# Designing a minibinder for a C-type lysozyme inhibitor domain

A lone phenylalanine is the only aromatic residue in this site, a stretch of strands and loops rich in valine and threonine. The target is a C-type lysozyme inhibitor domain-containing protein from Phyllobacteriaceae, possibly just one domain of it, and the binder has 91 residues. All structures and outcomes here are computed, and none has been checked by experiment.

Target sequence: MTVVASATTVAIKLPGKEKPQTTKATYTCPGRKMTVTYINTSANQFAVLDLGKTTVVTVSVISGSGARYVGQQYEWWTKGKEATFTDLMQNPQKPVTCTEAK

Starting binder: GVELRIDGKDVQIAIEDNTLLVKFIYADNPKMLKRFSSFRENLLAMFRPKSPEQEALAERLRNPKTAREFIRVAKDVLRIIFGGEVEESDD

Each trial alters the parent, meaning the best design so far. Changes always refer to the binder.

## 1. N18L and N42Q

Binder Asn18, in a loop, becomes leucine, and Asn42, in helix 1, becomes glutamine. The model cannot place the starting design reliably, so neither has known contacts. The predicted effect is negative, and both changes are dropped. The variant's placement is also uncertain, leaving the loss unexplained.

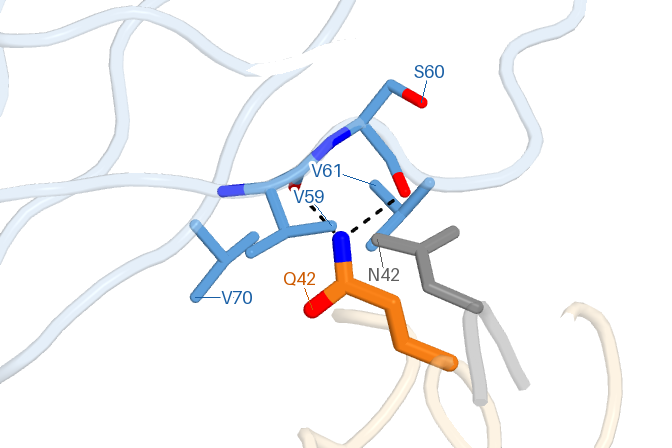
N42Q near Val59, Val61 and Val70, with the old binder overlaid on the new pose, the old side chain gray, the new one orange and target residues blue. Throughout, dashed lines are the polar contacts of just the one model drawn; some don't hold up in repeat predictions, and the text doesn't count them.

## 2. Y26K

Lysine replaces Tyr26 in the binder's strand 2, which has no established partner. The prediction is essentially unchanged, and the parent stays. With neither design firmly docked, this says little about the ring's value.

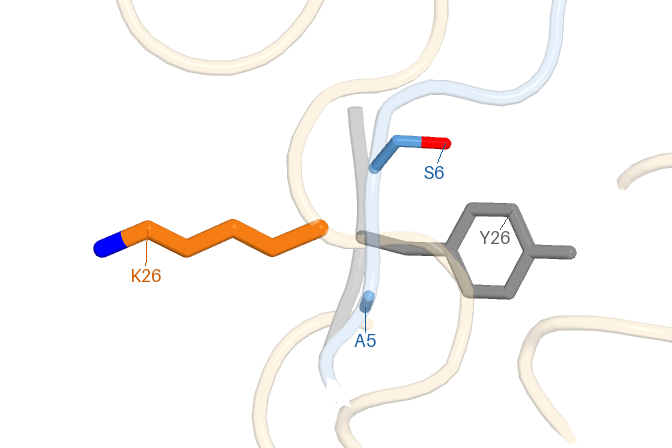
Y26K near target Ala5 and Ser6, with the old binder overlaid on the new pose.

## 3. I6A and V22D

Loop residue Ile6 shrinks to alanine, and Val22 in strand 2 becomes aspartate; their contacts are unknown. The variant is less likely to bind, by the model, and is discarded. No clear pose emerges, though aspartate generally suits strands poorly.

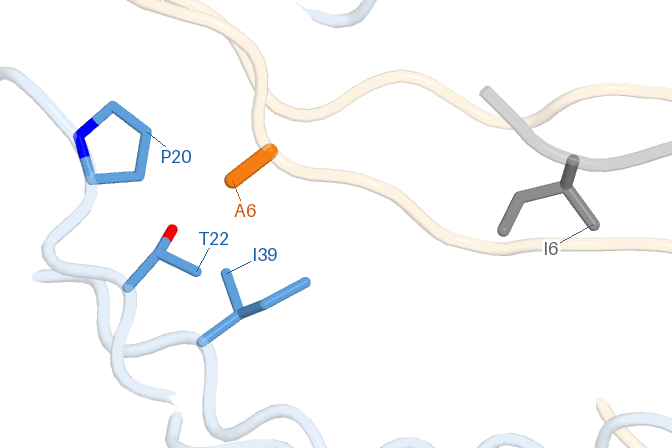
I6A near target Pro20, Thr22 and Ile39, with the old binder overlaid on the new pose.

## 4. L20A and F24W

In the still unplaced strand 2, Leu20 gets smaller and Phe24 larger. The result is a predicted loss, so neither change is kept. Docking remains too uncertain to suggest a cause.

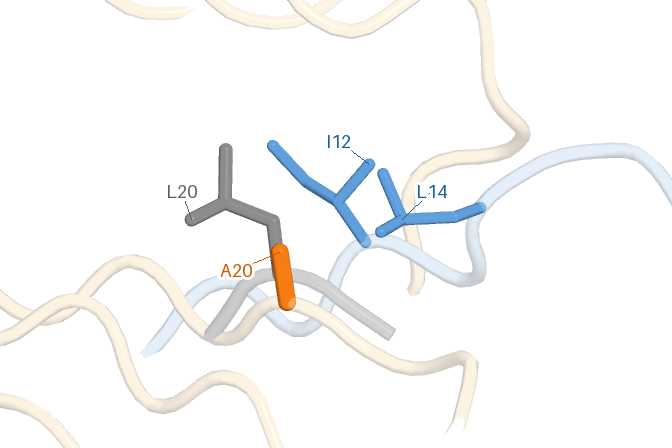
L20A beside target Ile12 and Leu14.

## 5. N18A

Binder Asn18, its partners still unknown, is trimmed to alanine. The predicted effect is negative, and asparagine stays. There are no dependable contacts to consult, but the polar side chain may help shape the loop.

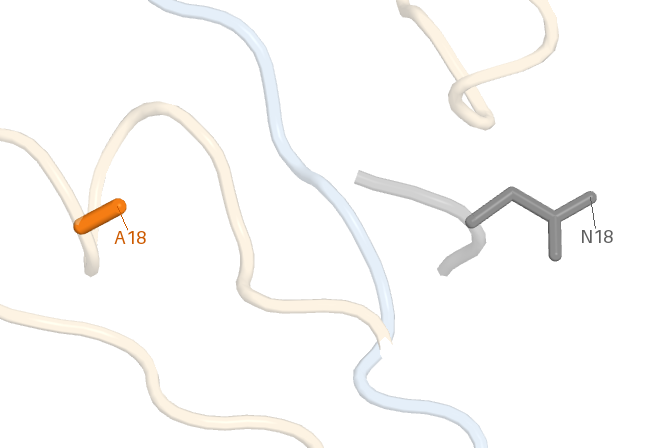
N18A, with the old binder overlaid on the new pose and no target residue close enough to draw.

## 6. S89T

Ser89 in the binder's strand 3, without known contacts, becomes threonine. This design is more likely to bind, by the model, and becomes the parent. It docks in a definite way, with Thr89 hydrogen bonded backbone to backbone with target Thr9. Serine could make that bond too, so the branched side chain probably helps by favoring an extended strand.

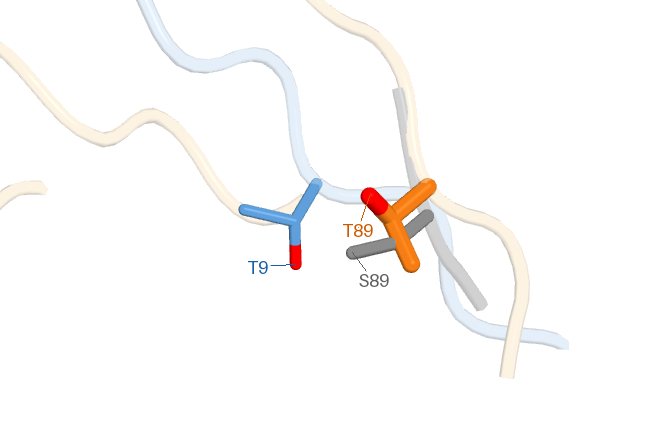
S89T beside target Thr9.

## 7. Y26I and D91E

Binder Tyr26 pairs its backbone with target Ser6, rests against Ser6 and Ala7, and hydrogen bonds to Thr8. Terminal Asp91 touches Ala7 and pairs with its backbone. Isoleucine and glutamate at these positions give a predicted loss and are rejected. The pose becomes uncertain; isoleucine cannot supply tyrosine's side-chain hydrogen bond, but either change could be responsible.

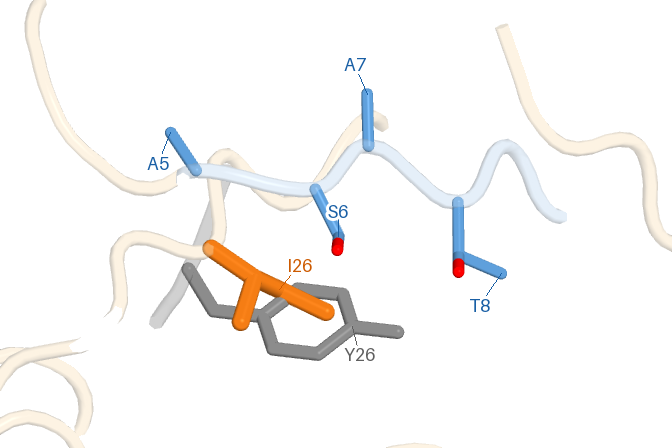
Y26I near target Ser6, Ala7 and Thr8, with the variant overlaid on the parent's pose.

## 8. Y26F and M46F

Phenylalanine replaces both binder Tyr26, the partner of target Thr8, and Met46, which reaches from helix 1 to target Val59 and Val61. The predicted effect is negative, and the parent stands. Reliable docking disappears, perhaps because the hydroxyl is missing at 26 or a rigid ring fits poorly at 46.

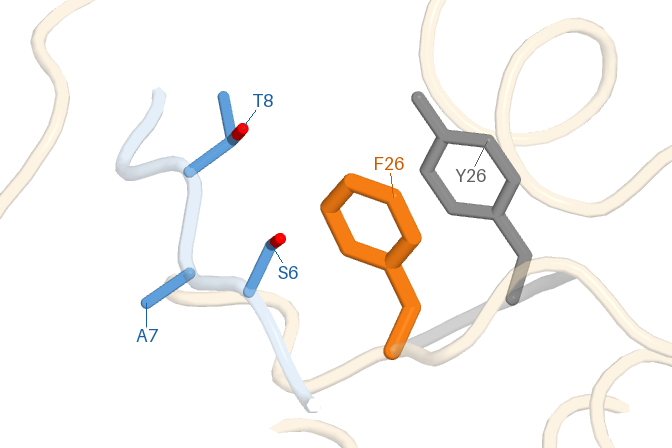
Y26F beside target Ser6, Ala7 and Thr8.

## 9. L20F and F24H

Binder Leu20 lies against target Ile12 and pairs with its backbone, while Phe24 covers Val10 and pairs with Thr8. Making them phenylalanine and histidine brings a large predicted loss, and the pair is dropped. The model no longer settles on a pose. Histidine may be too polar for Val10, though the changes cannot be separated here.

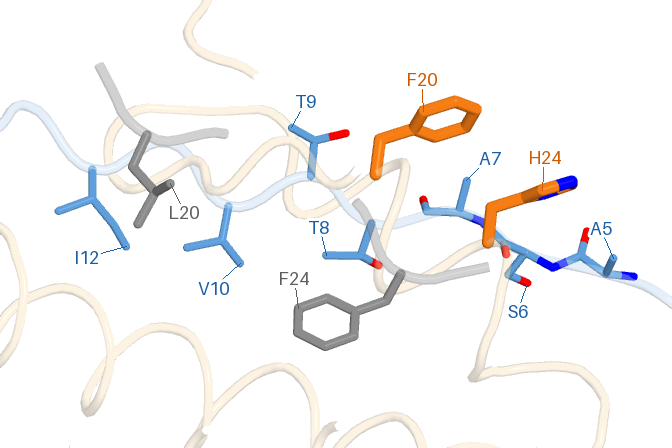
L20F and F24H along target Ala5 to Ile12, with the variant overlaid on the parent's pose.

## 10. V22I and N42A

Binder Val22, backbone-paired with target Val10, becomes isoleucine. Asn42, which touches target Val70 and Gly71 and bonds to the Gln72 backbone, becomes alanine. The predicted effect is neutral, so the parent is retained. Ile22 preserves the pairing and Ala42 meets Val57 instead. Elsewhere, binder Ser38 and Glu41 gain contacts while Ile13 and Phe82 lose some, so the shifts may cancel.

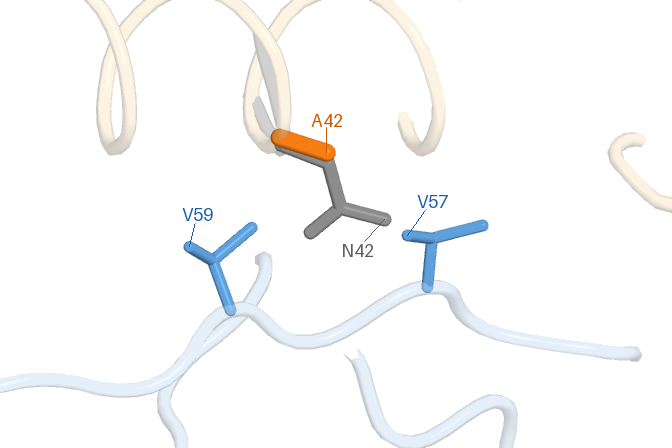
N42A near target Val57 and Val59, with the old binder overlaid on the new pose.

## 11. S38P and N42Q

In helix 1, Ser38 only grazes target Gln72, Gln73 and Met89, while Asn42 sits at Val70 to Gln72. Proline and glutamine there yield a predicted gain, making a new parent. Pro38 rests against all the residues serine grazed, and Gln42 bonds to the backbones of both Val70 and Gln72. The nonpolar ring and longer amide plausibly close gaps. N42Q also featured in trial 1, with a different companion and parent, so its own share is unclear.

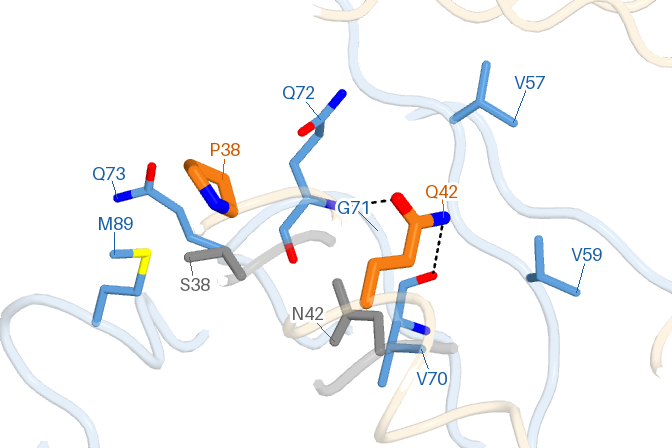
S38P and N42Q with target Val70, Gly71, Gln72, Gln73 and Met89.

## 12. D17V and S37W

Binder Asp17, a loop residue brushing target Pro20, becomes valine. Ser37 in helix 1, with no consistent contact, becomes tryptophan. The variant is far less likely to bind, by the model, and is set aside. Its pose is unresolved, and the sparse original contacts do not explain why.

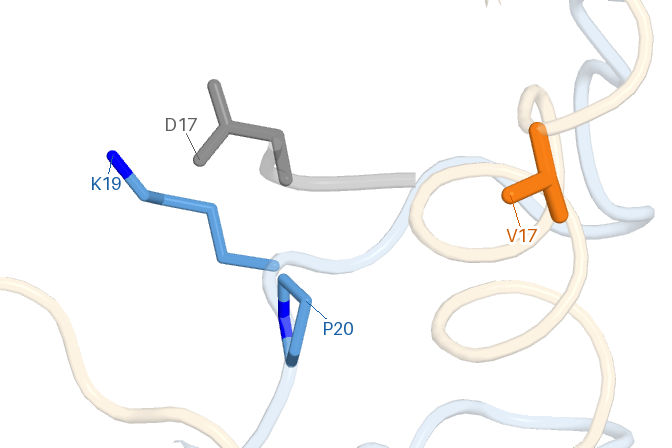
D17V near target Lys19 and Pro20, with the variant overlaid on the parent's pose.

## 13. N18R and Q42L

Binder Asn18, bonded to the backbones of target Leu14 and Glu18, becomes arginine, and Gln42, bonded to those of Val70 and Gln72, becomes leucine. The predicted effect is strongly negative, and neither is kept. Docking turns unreliable. Leucine cannot make the amide's bonds, and arginine may be too long or repelled by nearby target lysines.

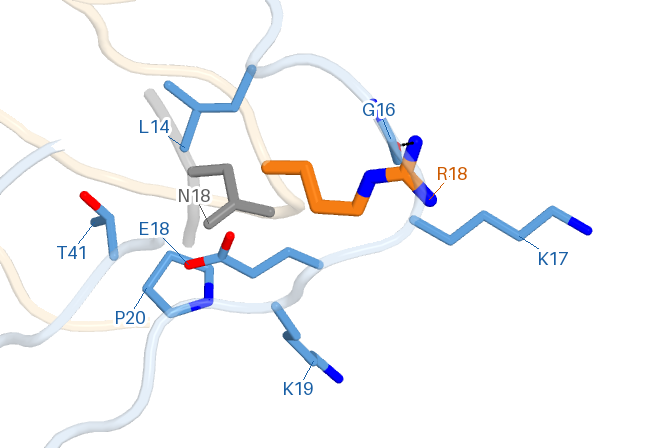
N18R near target Leu14, Lys17, Glu18 and Lys19.

## 14. I13Q

Ile13 in the binder's strand 1, which leans on target Val57, becomes glutamine. A large predicted loss follows, so isoleucine stays. This change alone unsettles the pose, suggesting that the position needs a hydrophobic side chain, whether for Val57 or for the binder's own fold.

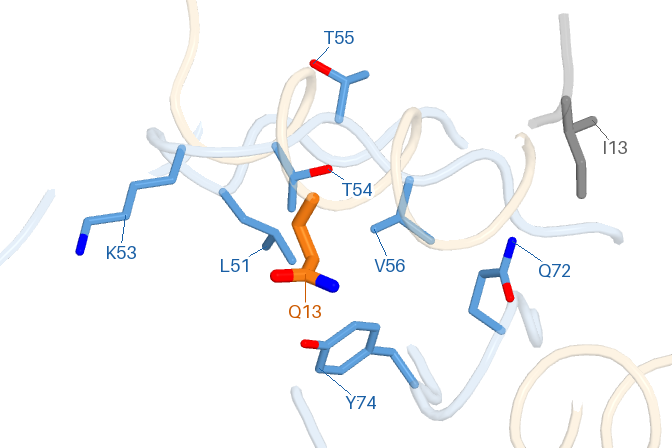
I13Q near target Thr54, Thr55, Val56 and Gln72, with the variant overlaid on the parent's pose.

## 15. D7N and D90M

Binder Asp7, in a loop, has a backbone hydrogen bond with target Thr54, and Asp90 in strand 3 bonds to Thr8. With asparagine and methionine in their places, the design is much less likely to bind, by the model, and is discarded. No firm pose remains. Methionine is a poor partner for a threonine hydroxyl, although either lost charge could matter.

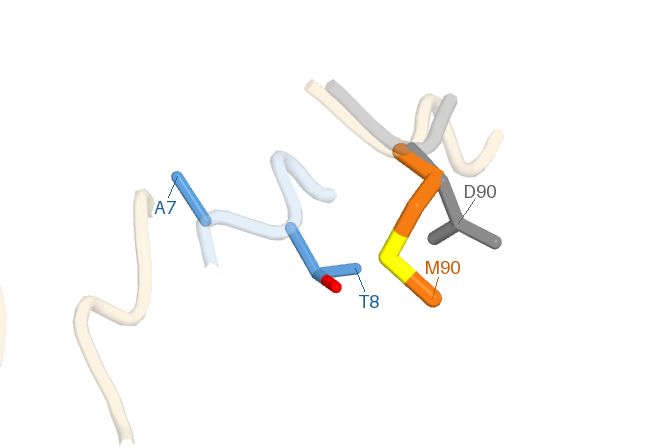
D90M beside target Ala7 and Thr8.

## 16. R5Y and Y26H

Binder Arg5, a loop residue skimming target Thr55, becomes tyrosine, and Tyr26, lying along Ser6 to Thr8, becomes histidine. The predicted loss is large, and the parent holds. Tyr5 finds no lasting partner. His26 keeps the Ser6 pairing but shifts to Ala5 and loses the Thr8 bond, perhaps because it is shorter. Binder Val11 and Pro38 also let go of target Gln72.

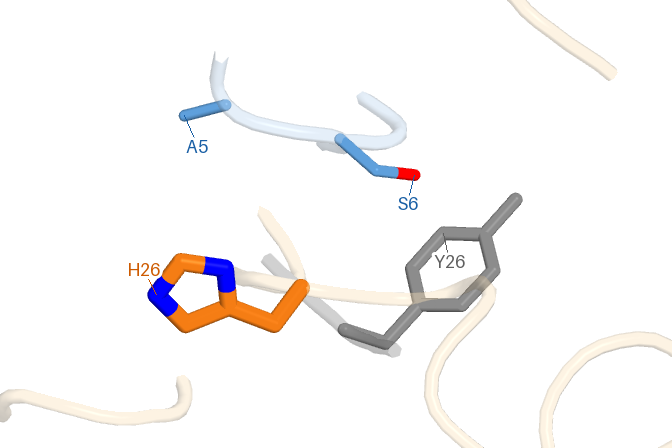
Y26H near target Ala5 and Ser6, with the old binder overlaid on the new pose.

## 17. N18D and E41L

Binder Asn18, by the target's Leu14 and Glu18 backbones, becomes aspartate, and Glu41 in helix 1, with no steady partner, becomes leucine. The predicted effect is positive, and this is the new parent. Asp18 keeps the Leu14 pairing and forms a salt bridge with target Lys13, while Leu41 lies against Gln73. Either may help. A preference for a short, polar or acidic residue at 18 would fit the losses involving leucine, alanine and arginine.

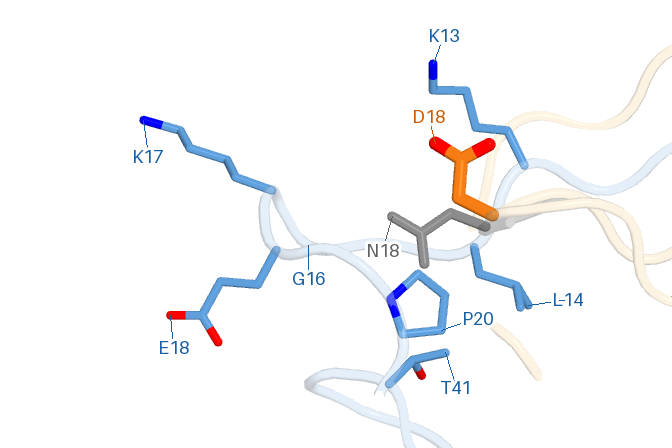
N18D with target Lys13, Leu14 and Glu18.

## 18. I6N and L20F

Binder Ile6, lightly touching target Thr54 and Thr55, becomes asparagine, and Leu20, against Ile12, becomes phenylalanine. The design is far more likely to bind, by the model, and both changes are kept. Asn6 merely brushes Thr55, whereas Phe20 keeps the Ile12 contacts and reaches Phe46 and Val59. Filling this hydrophobic patch is the likelier cause, though it is not isolated. That would implicate F24H in trial 9, albeit on a different parent.

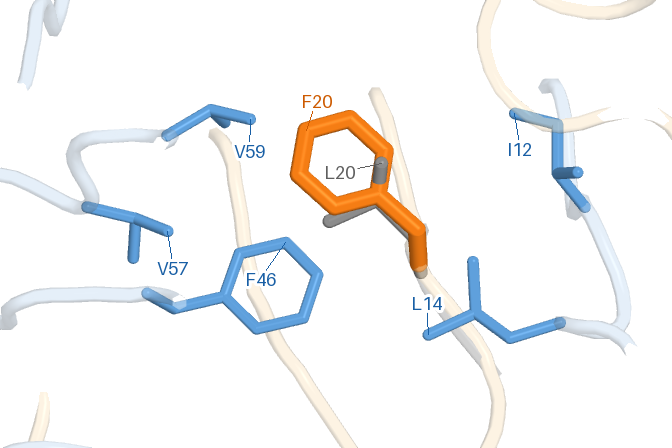
L20F with target Ile12, Phe46 and Val59.

## The resulting design

The best design comes from trial 18 and carries I6N, N18D, L20F, S38P, E41L, N42Q and S89T. It has a confidently modelled interface and a large predicted gain over the start.

Final binder: GVELRNDGKDVQIAIEDDTFLVKFIYADNPKMLKRFSPFRLQLLAMFRPKSPEQEALAERLRNPKTAREFIRVAKDVLRIIFGGEVEETDD

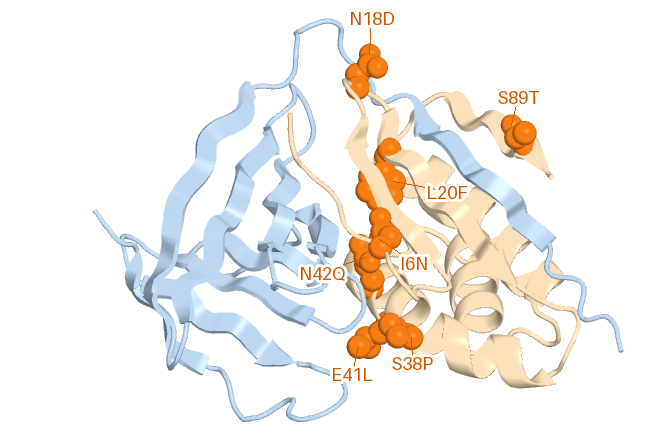
The final complex, with the target pale blue, the binder pale orange and side chains that differ from the start as orange spheres.

## What this target wants

The predictions favor a binder whose strands 2 and 3 both pair with the target's Ser6 to Leu14 segment, helped by strand-friendly threonine at 89. They favor hydrophobic cover for target Ile12, Phe46, Val57 and Val59, supplied by binder Ile13, Ile15, Phe20, Met46 and Phe82.

Around that center, the favored binder residues are Tyr26 and Asp90 for hydrogen bonds to target Thr8, Asp18 for Lys13, and Arg5 for a salt bridge with Asp50. Helix 1 fares best with nonpolar Pro38 and Leu41 near the target's Gln72 to Gln73 loop and an amide at 42 that reaches its backbone.

The model disfavors glutamine at 13 and alanine at 18. On the weaker evidence of paired changes, it also argues against histidine at 24, leucine or arginine at 18, and removing the Thr8 partners.